A nanobody against a bacterial Rieske domain protein

A leucine in a loop near the target's N terminus lay at the center of this site, flanked by two prolines and approached by the starting nanobody's framework and all three of its CDRs. The target was a bacterial Rieske 2Fe-2S domain-containing protein. All structures and binding effects here were computed, not measured, and may be mistaken.

Target sequence: MAAPLPLLLCRLDELADGAARGFDPAGCGQDSILMVRQGTHLYGYRDLCPHYGDTPMAWRRHAYLNADGTHIVCAAHGALFEIDSGACVRGPCLGQALTPIALTVDASGNVLLTSD

Starting nanobody: QVQLVEYGGGSVQAGGYLRLSCVASGSSFSNYIMGWYRQAPGKERELVASISSGGNAYYADSVKGRFTISRDNAKNTVYLQMNSLKPEDTAVYYCAARDYLKGRTNYWGQGTQVTVSS

In silico complex, binder last:
């Protein structure tokens, strides 16, 4: 079976260690994917707060992390999520998690959305 | 959900060019990553190129610099401009679509034959 059709998101070197970024593959003016880099690891999630399932995580573009960079934050509700699992650890979304998006980095340093 | 029809295949001599098109029908074209795969006899189907609705294109190493993918969202159409064709580009070319919000499923066209003779 052929591999799922991939989507190029960015170059790895465009995202600094410890930084977060949103992406708008549909070109609709609203980011639908967020990504956080920690060292050589990338963590991707849908840009949707699980509280109501249709609230974007950030009021300002790319502003997905709390002040010390330790957690992903929902700007509307203040919920905190673990970067490496997407699990809510504080606030109104306890018991819920962000929806993960599978990411890979190819040999040329391209960050690709895959299916897993 | 989405139906795909390819156009533009044919036979050319090495060094030549072809332009493939693929028309999609169905709703929500902007949700689909569009792309092209190809399959030579006895080989697995392989990615050629992909493109998001926002226009970010990705190419297999074997076609970089020679092929260009583009899309026209108003016409629900994706294109593959194939320049500097080589005999190893001979294959059936398949249009593909994937809703990046719904996981792994590629939707496929029926394919169009491209033959490059030396």
């Amino acid at each position: 079976m052929a591999a799922p059709l991939p989507l190029l998101l960015c170059r790895l070197d465009e995202l600094a260690d410890g930084a977060a970024r949103g992406f708008d593959p549909a070109g609709c003016g609203q980011d639908s994917i967020l990504m956080v880099r920690q060292g050589t690891h990338l963590y991707g999630y849908r840009d949707l707060c699980p509280h109501y399932g249709d609230t974007p995580m950030a009021w300002r573009r790319h502003a997905y992390l709390n002040a010390d960079g330790t957690h992903i934050v929902c700007a509307a509700h203040g919920a905190l999520f673990e970067i490496d699992s997407g699990a809510c650890v504080r606030g109104p979304c306890l018991g819920q998690a962000l929806t993960p998006i599978a990411l890979t980095v190819d040999a040329s340093g391209n960050v690709l959305l895959t299916s897993d | 959900q989405v139906q795909l029809v390819e156009y533009g295949g044919g036979s050319v001599q090495a060094g030549g060019y072809l332009r493939l098109s693929c028309v999609a029908s169905g709703s929500s074209f902007s949700n689909y990553i569009m792309g092209w795969y190809r399959q030579a006899p006895g080989k697995e189907r392989e990615l050629v190129a992909s493109i998001s609705s926002g226009g970010n294109a990705y190419y297999a190493d074997s076609v970089k610099g020679r092929f260009t993918i583009s899309r026209d969202n108003a016409k629900n159409t994706v294109y593959l401009q194939m320049n500097s064709l080589k005999p190893e580009d001979t294959a059936v070319y398949y249009c593909a679509a994937r809703d990046y919000l719904k996981g792994r499923t590629n939707y496929w066209g029926q394919g169009t034959q491209v033959t490059v003779s030396s």

Residues are numbered sequentially along each chain, not by an antibody scheme. The central leucine was target L5. Binder Y37, S50, R98 and N106 hydrogen-bonded to the backbone of its loop, whose exposed polar groups offered ready partners. Binder CDR2 reached a second target loop at P25 and A26, and also the strands bearing D106 and L112, while binder Y100 in CDR3 lay near target S32. Each trial was made on the parent, meaning the best design up to that point.

Trial 1. The edit G54A in CDR2 raised computed binding. The glycine had made a backbone-to-backbone hydrogen bond with target P25, and alanine kept it while also resting against the proline. A methyl group suits a nonpolar ring, and it may have steadied the binder loop too, since alanine is less flexible than glycine. This design became the parent.

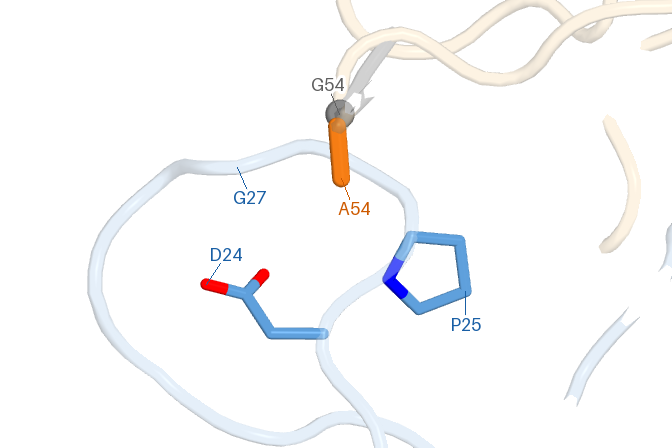
G54A beside target D24, P25 and G27, with the old side chain in gray, the new one in orange and target residues in blue. These views use one predicted model apiece and draw its polar contacts as dashes; the description keeps to bonds found in a majority of the models.

Trial 2. With S52P/Y100F, computed binding went up. In CDR2, serine 52 had touched target P25, and proline reached target L7 as well. In CDR3, phenylalanine kept the tyrosine's contacts with target L7, P25 and I33 but had no hydroxyl to bond to target S32. Binder Y58 gained contact with target L8, while binder A54 lost its packing against P25. More nonpolar surface over a greasy patch could explain the gain, though neither edit was tested alone. Both were carried forward.

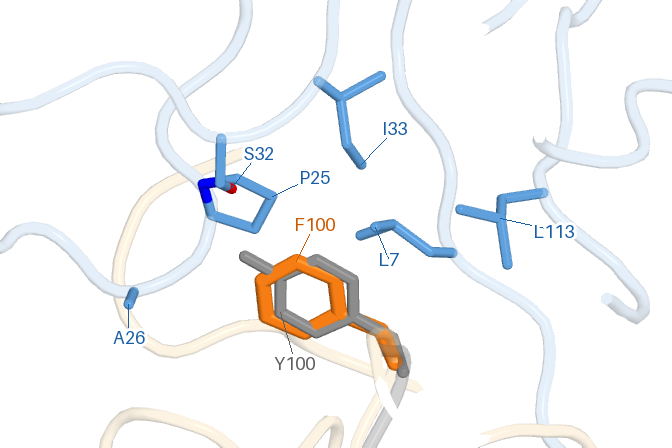
Y100F among target L7, P25, A26, S32, I33 and L113.

Trial 3. S30E in CDR1 left computed binding essentially unchanged. Serine and glutamate alike only grazed target P25 and A26, and neither of those side chains offers a partner for a negative charge. The parent was kept.

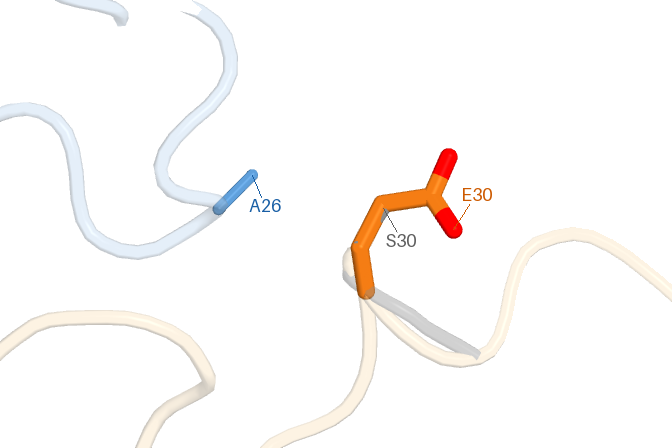
S30E near target A26.

Trial 4. Computed binding fell steeply for S50D/P52K/A97G/F100Y, and the complex could not be modelled reliably. In the parent, binder S50 had bonded to the backbone of target P6, binder P52 and F100 had covered target L7 and P25, and binder A97 had hardly reached target L5. Tyrosine 100 had been tolerated earlier, so the new charges at 50 and 52, beside nonpolar surface, were likelier causes. The edits were discarded.

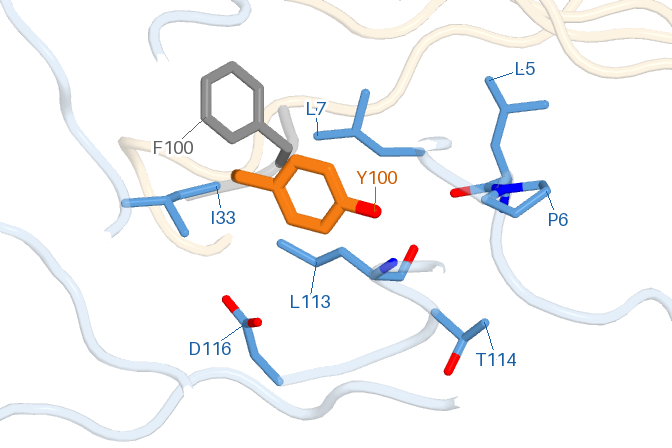
F100Y laid onto the parent's pose, with target L5, P6, L7, I33, L113, T114 and D116.

Trial 5. S30R/M34R/N56L/F100H sent computed binding up. In CDR1, arginine 30 settled against target A26, which serine had only brushed, and position 34 stayed marginal to target L5. In CDR2, leucine 56 met target L8 as asparagine had, but with a better matched, nonpolar side chain. Histidine 100 gave up target L7 and I33, kept P25, added L113 and restored the hydrogen bond to S32.

Binder L101 now touched target I33, while binder R98 and R104 lost contact with target P4 and binder N106 lost its bond to the target A3 backbone. Histidine's polar ring plausibly suited a spot that mixes a hydroxyl with nonpolar groups, but the credit could not be divided. All four edits entered the parent.

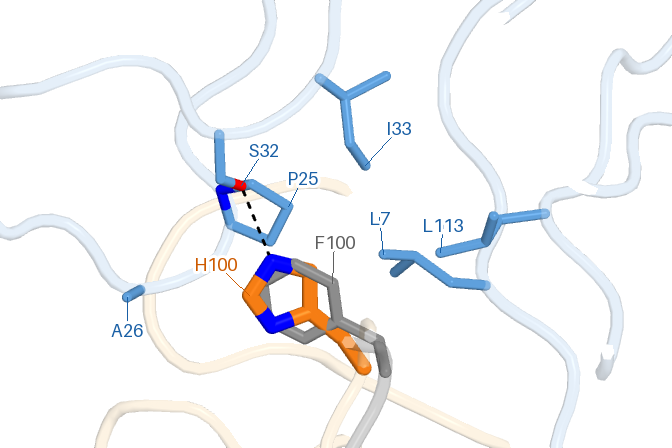
F100H among target L7, P25, A26, S32, I33 and L113.

Trial 6. After Y58G in CDR2, computed binding dropped sharply, with no dependable model of the complex. The tyrosine had laid its ring on target P6, L8 and L112 and bonded through its hydroxyl to target D106. Glycine can do neither and may also have loosened the binder's local structure. The parent stood.

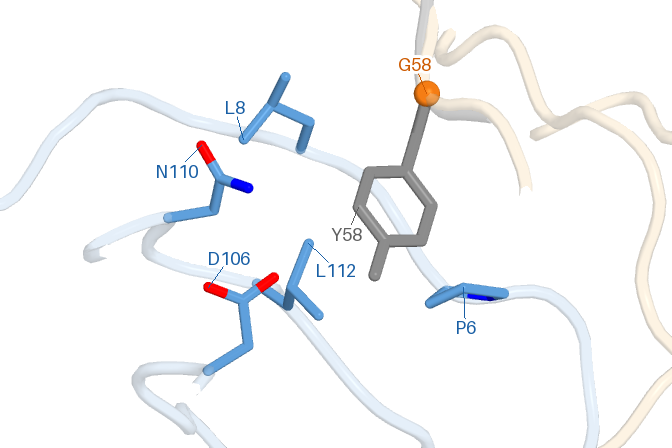
Y58G laid onto the parent's pose, with target P6, L8, D106, N110 and L112.

Trial 7. The pair S53K/A96Q drove computed binding far down and left the binder's placement uncertain. Binder S53 in CDR2 had made a backbone bond with target P25 and touched target A26, and binder A96 at the base of CDR3 had lain against target L5. Long polar side chains may have crowded either close approach. Neither edit was kept.

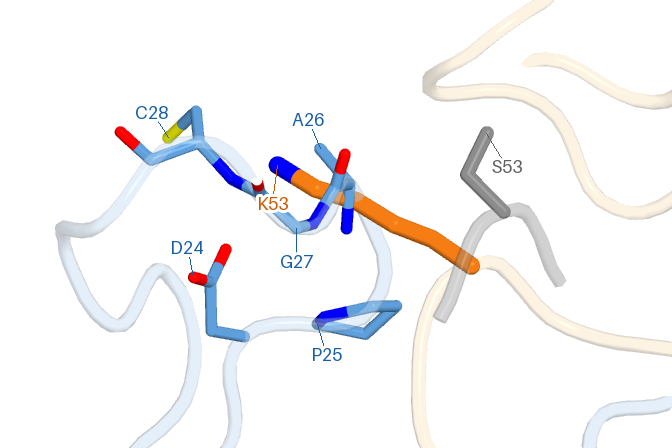
S53K laid onto the parent's pose, with target D24, P25, A26, G27 and C28.

Trial 8. For R34Y/L101F/R104Y/T105S, computed binding went down by a large margin. Positions 34, 104 and 105 remained peripheral. Binder L101 in CDR3 had touched target I33 and R46, with a backbone hydrogen bond to R46. Phenylalanine spread onto target P25 and S32 as well, but lacked that bond.

Binder H100 lost its bond to target S32, and binder R30 and P52 lost contact with target A26 and P25, respectively. New contacts from binder H100 to target A26 and binder W108 to target A2 evidently did not compensate. The larger ring may have displaced its neighbors, although it was not tested alone. The parent was retained.

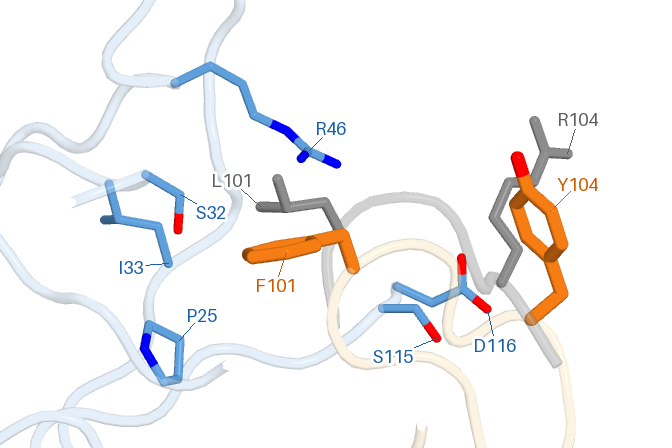
L101F and R104Y with target P25, S32, I33, R46, S115 and D116.

Trial 9. H100S lowered computed binding. Serine scarcely reached target P25 and L113 and made no bond to target S32, while neighboring binder L101 lost both its packing and its backbone bond to target R46. The histidine thus seemed to fill its own site and help position the next residue. It stayed in the parent.

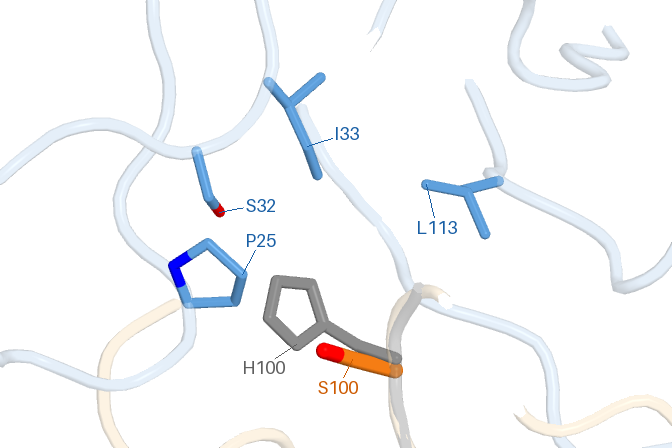
H100S with target P25, S32, I33 and L113.

Trial 10. R34Y/G35I/P52V/Y58I brought a large fall in computed binding, and no trustworthy pose emerged. The edits removed binder Y58, with its bond to target D106, and the proline covering target L7 and P25. They also put bulk at CDR1 position 35, where glycine had sat just at the edge of target L5. Any of these could have contributed, and the set was dropped.

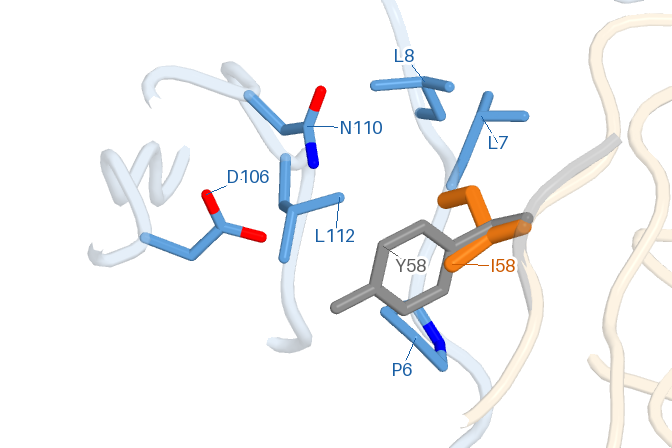
Y58I laid onto the parent's pose, with target P6, L7, L8, D106, N110 and L112.

Trial 11. Y58R took computed binding far below the parent's, without a credible docking arrangement. Arginine could in principle pair with target D106, but its flexible, charged side chain was probably a poor substitute for a flat ring over target P6, L8 and L112. Tyrosine was retained.

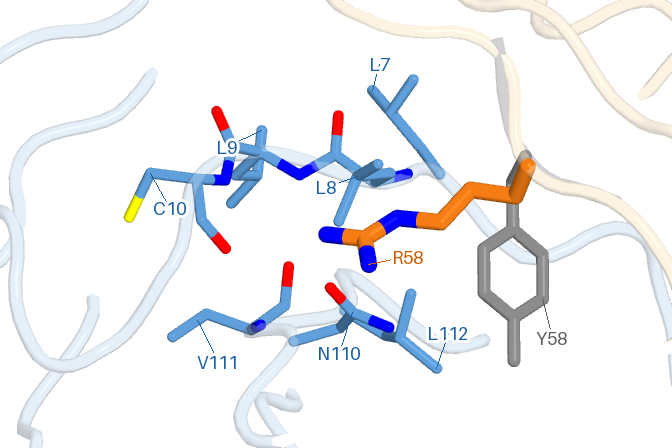
Y58R laid onto the parent's pose, with target L7, L8, L9, C10, N110, V111 and L112.

Trial 12. Computed binding went down heavily with S50F/P52H/S53Q/R98H, and the pose was unresolved. Three compact CDR2 residues, which had fitted against target P6, L7, P25 and A26, all became larger. In CDR3, binder R98 had bonded to the target L5 backbone and touched L5 and S115, a span that the shorter histidine might not cover. Crowding and lost hydrogen bonds were both plausible. The parent was unchanged.

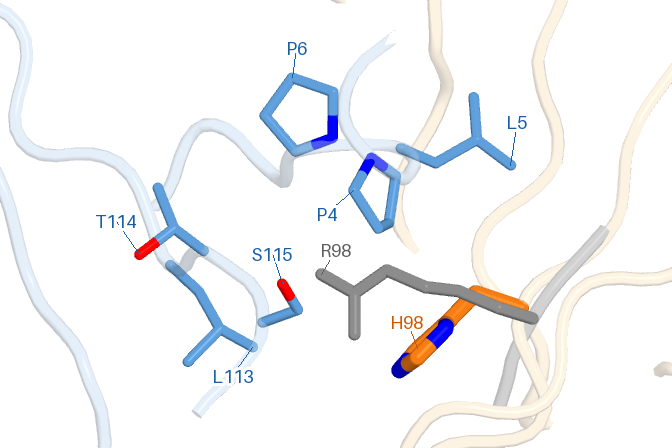
R98H laid onto the parent's pose, with target P4, L5, P6, L113, T114 and S115.

Trial 13. The edits I33F/S53A greatly reduced computed binding. Binder I33 in CDR1 had rested on target L5 and L7, whereas phenylalanine touched L7 and P25 and left L5. Alanine 53 preserved the serine's backbone bond to target P25 and its contact with target A26. Binder R30 lost A26, while binder R98 and W108 gained target P4 and A2, respectively. The contacts pointed toward the lost fit on L5, without excluding a role for the serine hydroxyl. Both edits were set aside.

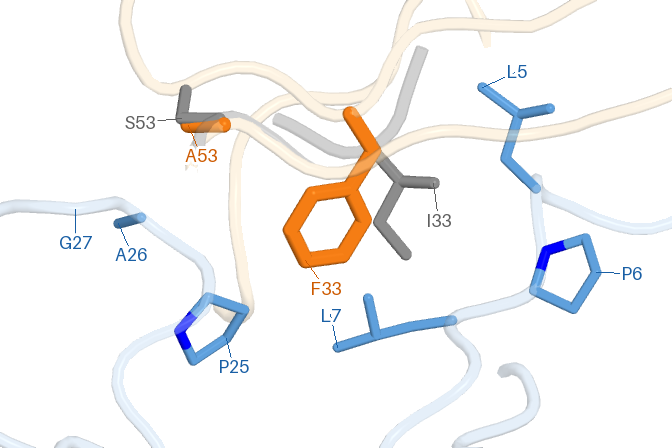
I33F and S53A with target L5, P6, L7, P25, A26 and G27.

Trial 14. With G35M, computed binding fell a long way, and the binder could not be placed with confidence. The glycine had made almost no contact with target L5, so its value probably lay in the room it left for that leucine or for the binder's own packing. This reading also fitted the variant carrying isoleucine here. Glycine remained.

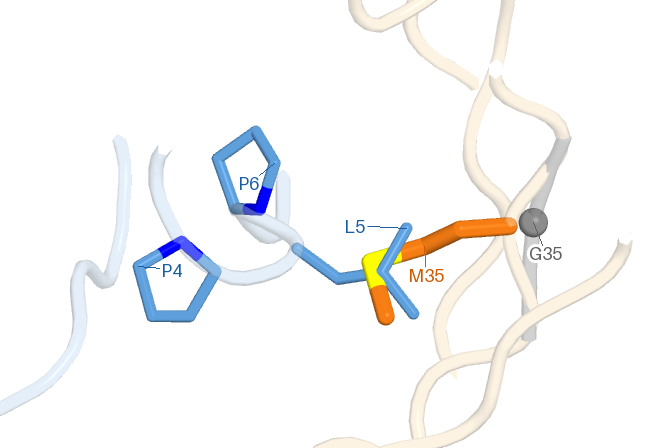
G35M laid onto the parent's pose, with target P4, L5 and P6.

Trial 15. A97T/H100L moved computed binding down. Threonine 97, like alanine, was marginal to target L5. Leucine 100 touched target L7 and P25 but gave up target L113 and the bond to S32. Binder R30 gained a bond to the target G27 backbone, and binder W108 met target A2. Nonpolar bulk seemed an incomplete replacement for histidine's ring, although the threonine may have shared the blame. The parent was kept.

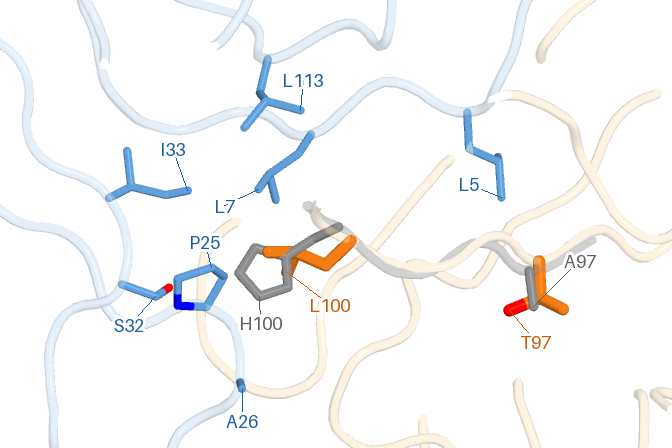
H100L and A97T with target L5, L7, P25, A26, S32, I33 and L113.

Trial 16. Computed binding declined with Y58L/G103K. Leucine 58 kept the contacts with target P6, L8 and L112 but could not bond to target D106, and lysine 103 in CDR3 only skimmed target S115 and D116. Binder L101 shifted from target I33 to S32 and lost its backbone bond to R46, while binder H100 picked up target I33 and binder R98 touched target P4. The loss was smaller than with glycine or arginine at 58, suggesting that nonpolar packing supplied part of tyrosine's value. Neither edit was carried forward.

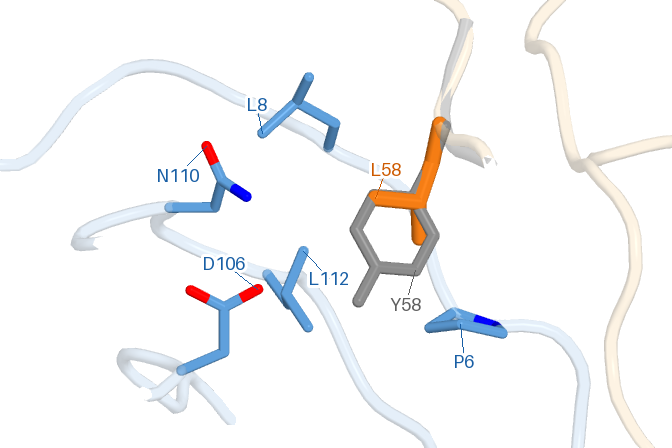
Y58L with target P6, L8, D106, N110 and L112.

Trial 17. Under H100D, computed binding went down. Aspartate lay only loosely near target P25, A26 and L113, with no bond to S32, and binder L101 again lost its hold on target R46. The resemblance to the serine variant suggested that a short polar side chain could not do the ring's work. Histidine was retained.

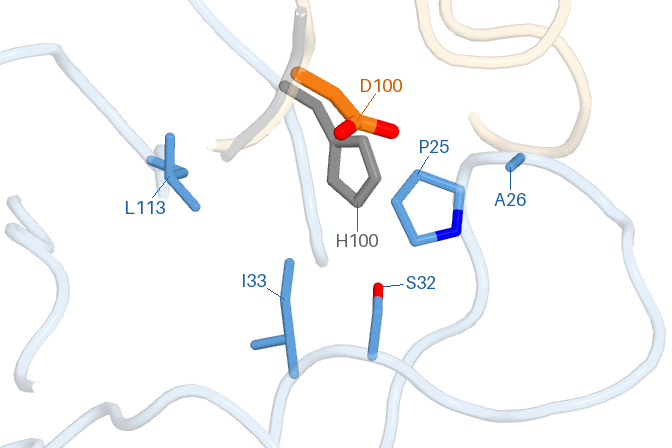
H100D with target P25, A26, S32, I33 and L113.

Trial 18. S53L/Y58I/L101E/R104Y cut computed binding severely and yielded no reliable complex. Binder R104 had been peripheral, but the other edits added bulk beside target A26, removed the tyrosine's bond to target D106, and placed a charge where leucine had touched target I33. Any attraction between glutamate and target R46 was apparently insufficient. The causes could not be separated, and the parent stood.

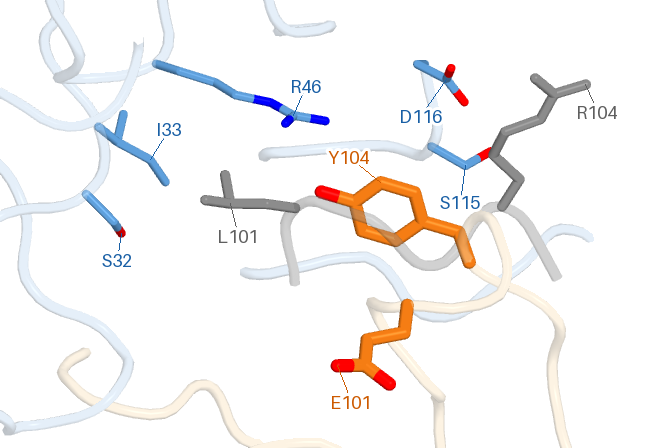
R104Y and L101E laid onto the parent's pose, with target S32, I33, R46, S115 and D116.

Trial 19. The set R30S/I33V/A54G/N106Q lowered computed binding. Serine 30 largely withdrew from target A26. Valine 33 still met target L5 and L7, glycine 54 kept its backbone bond to target P25, and glutamine 106 in CDR3 reproduced asparagine's contacts with target P4 and L5. Binder H100 lost target L113 and binder L101 lost its bond to target R46, while binder S50 gained contact with target L5 and binder R98 bonded to the L113 backbone. Undoing the helpful G54A edit may have contributed, but the contacts singled out no cause. The edits were not kept.

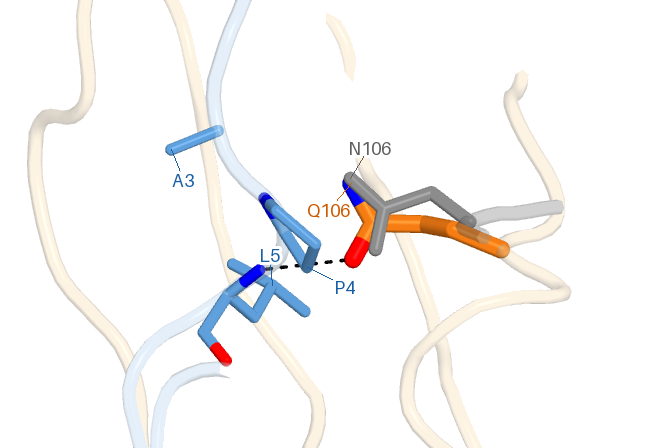
N106Q beside target A3, P4 and L5.

The best design overall was that of trial 5, which differed from the start by S30R/M34R/S52P/G54A/N56L/Y100H. Its predicted binding was far better than the starting nanobody's, and its interface was modelled with confidence.

Final nanobody: QVQLVEYGGGSVQAGGYLRLSCVASGSSFRNYIRGWYRQAPGKERELVASIPSAGLAYYADSVKGRFTISRDNAKNTVYLQMNSLKPEDTAVYYCAARDHLKGRTNYWGQGTQVTVSS

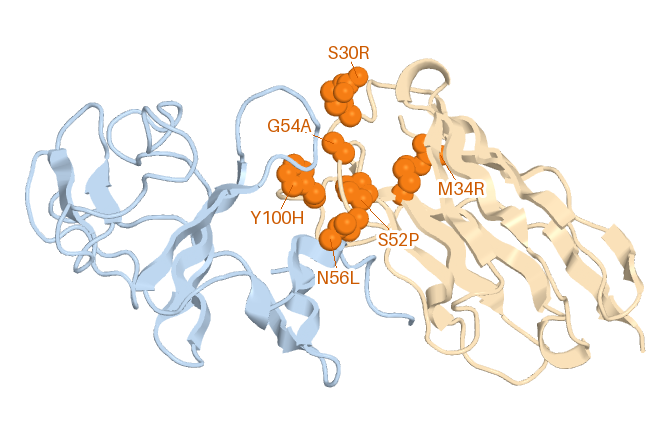
The whole final complex, with the target in pale blue, the binder in pale orange and the side chains that differ from the start as orange spheres.

The predictions favored a binder that enclosed target L5 without crowding it. Binder I33 and A96 supplied modest nonpolar surfaces, G35 appeared to leave room, and Y37, S50, R98 and N106 bonded to the target loop's backbone. Along target L7, P25 and A26, the favored CDR2 residues were compact: proline at 52, serine at 53 and alanine at 54. Binder position 58 fared best with tyrosine, whose ring covered target P6, L8 and L112 while its hydroxyl reached D106, and leucine at 56 accompanied it on L8.

In CDR3, the predictions favored a ring at 100, with histidine bonding to target S32 in the best design, followed by leucine at 101 against target I33 and R46. They argued against bulk at binder 35, glycine or arginine at 58, and short polar residues at 100. Less certainly, because the edits came in groups, they also disfavored an aromatic ring at binder 33 and large or charged side chains at 50, 52 and 53.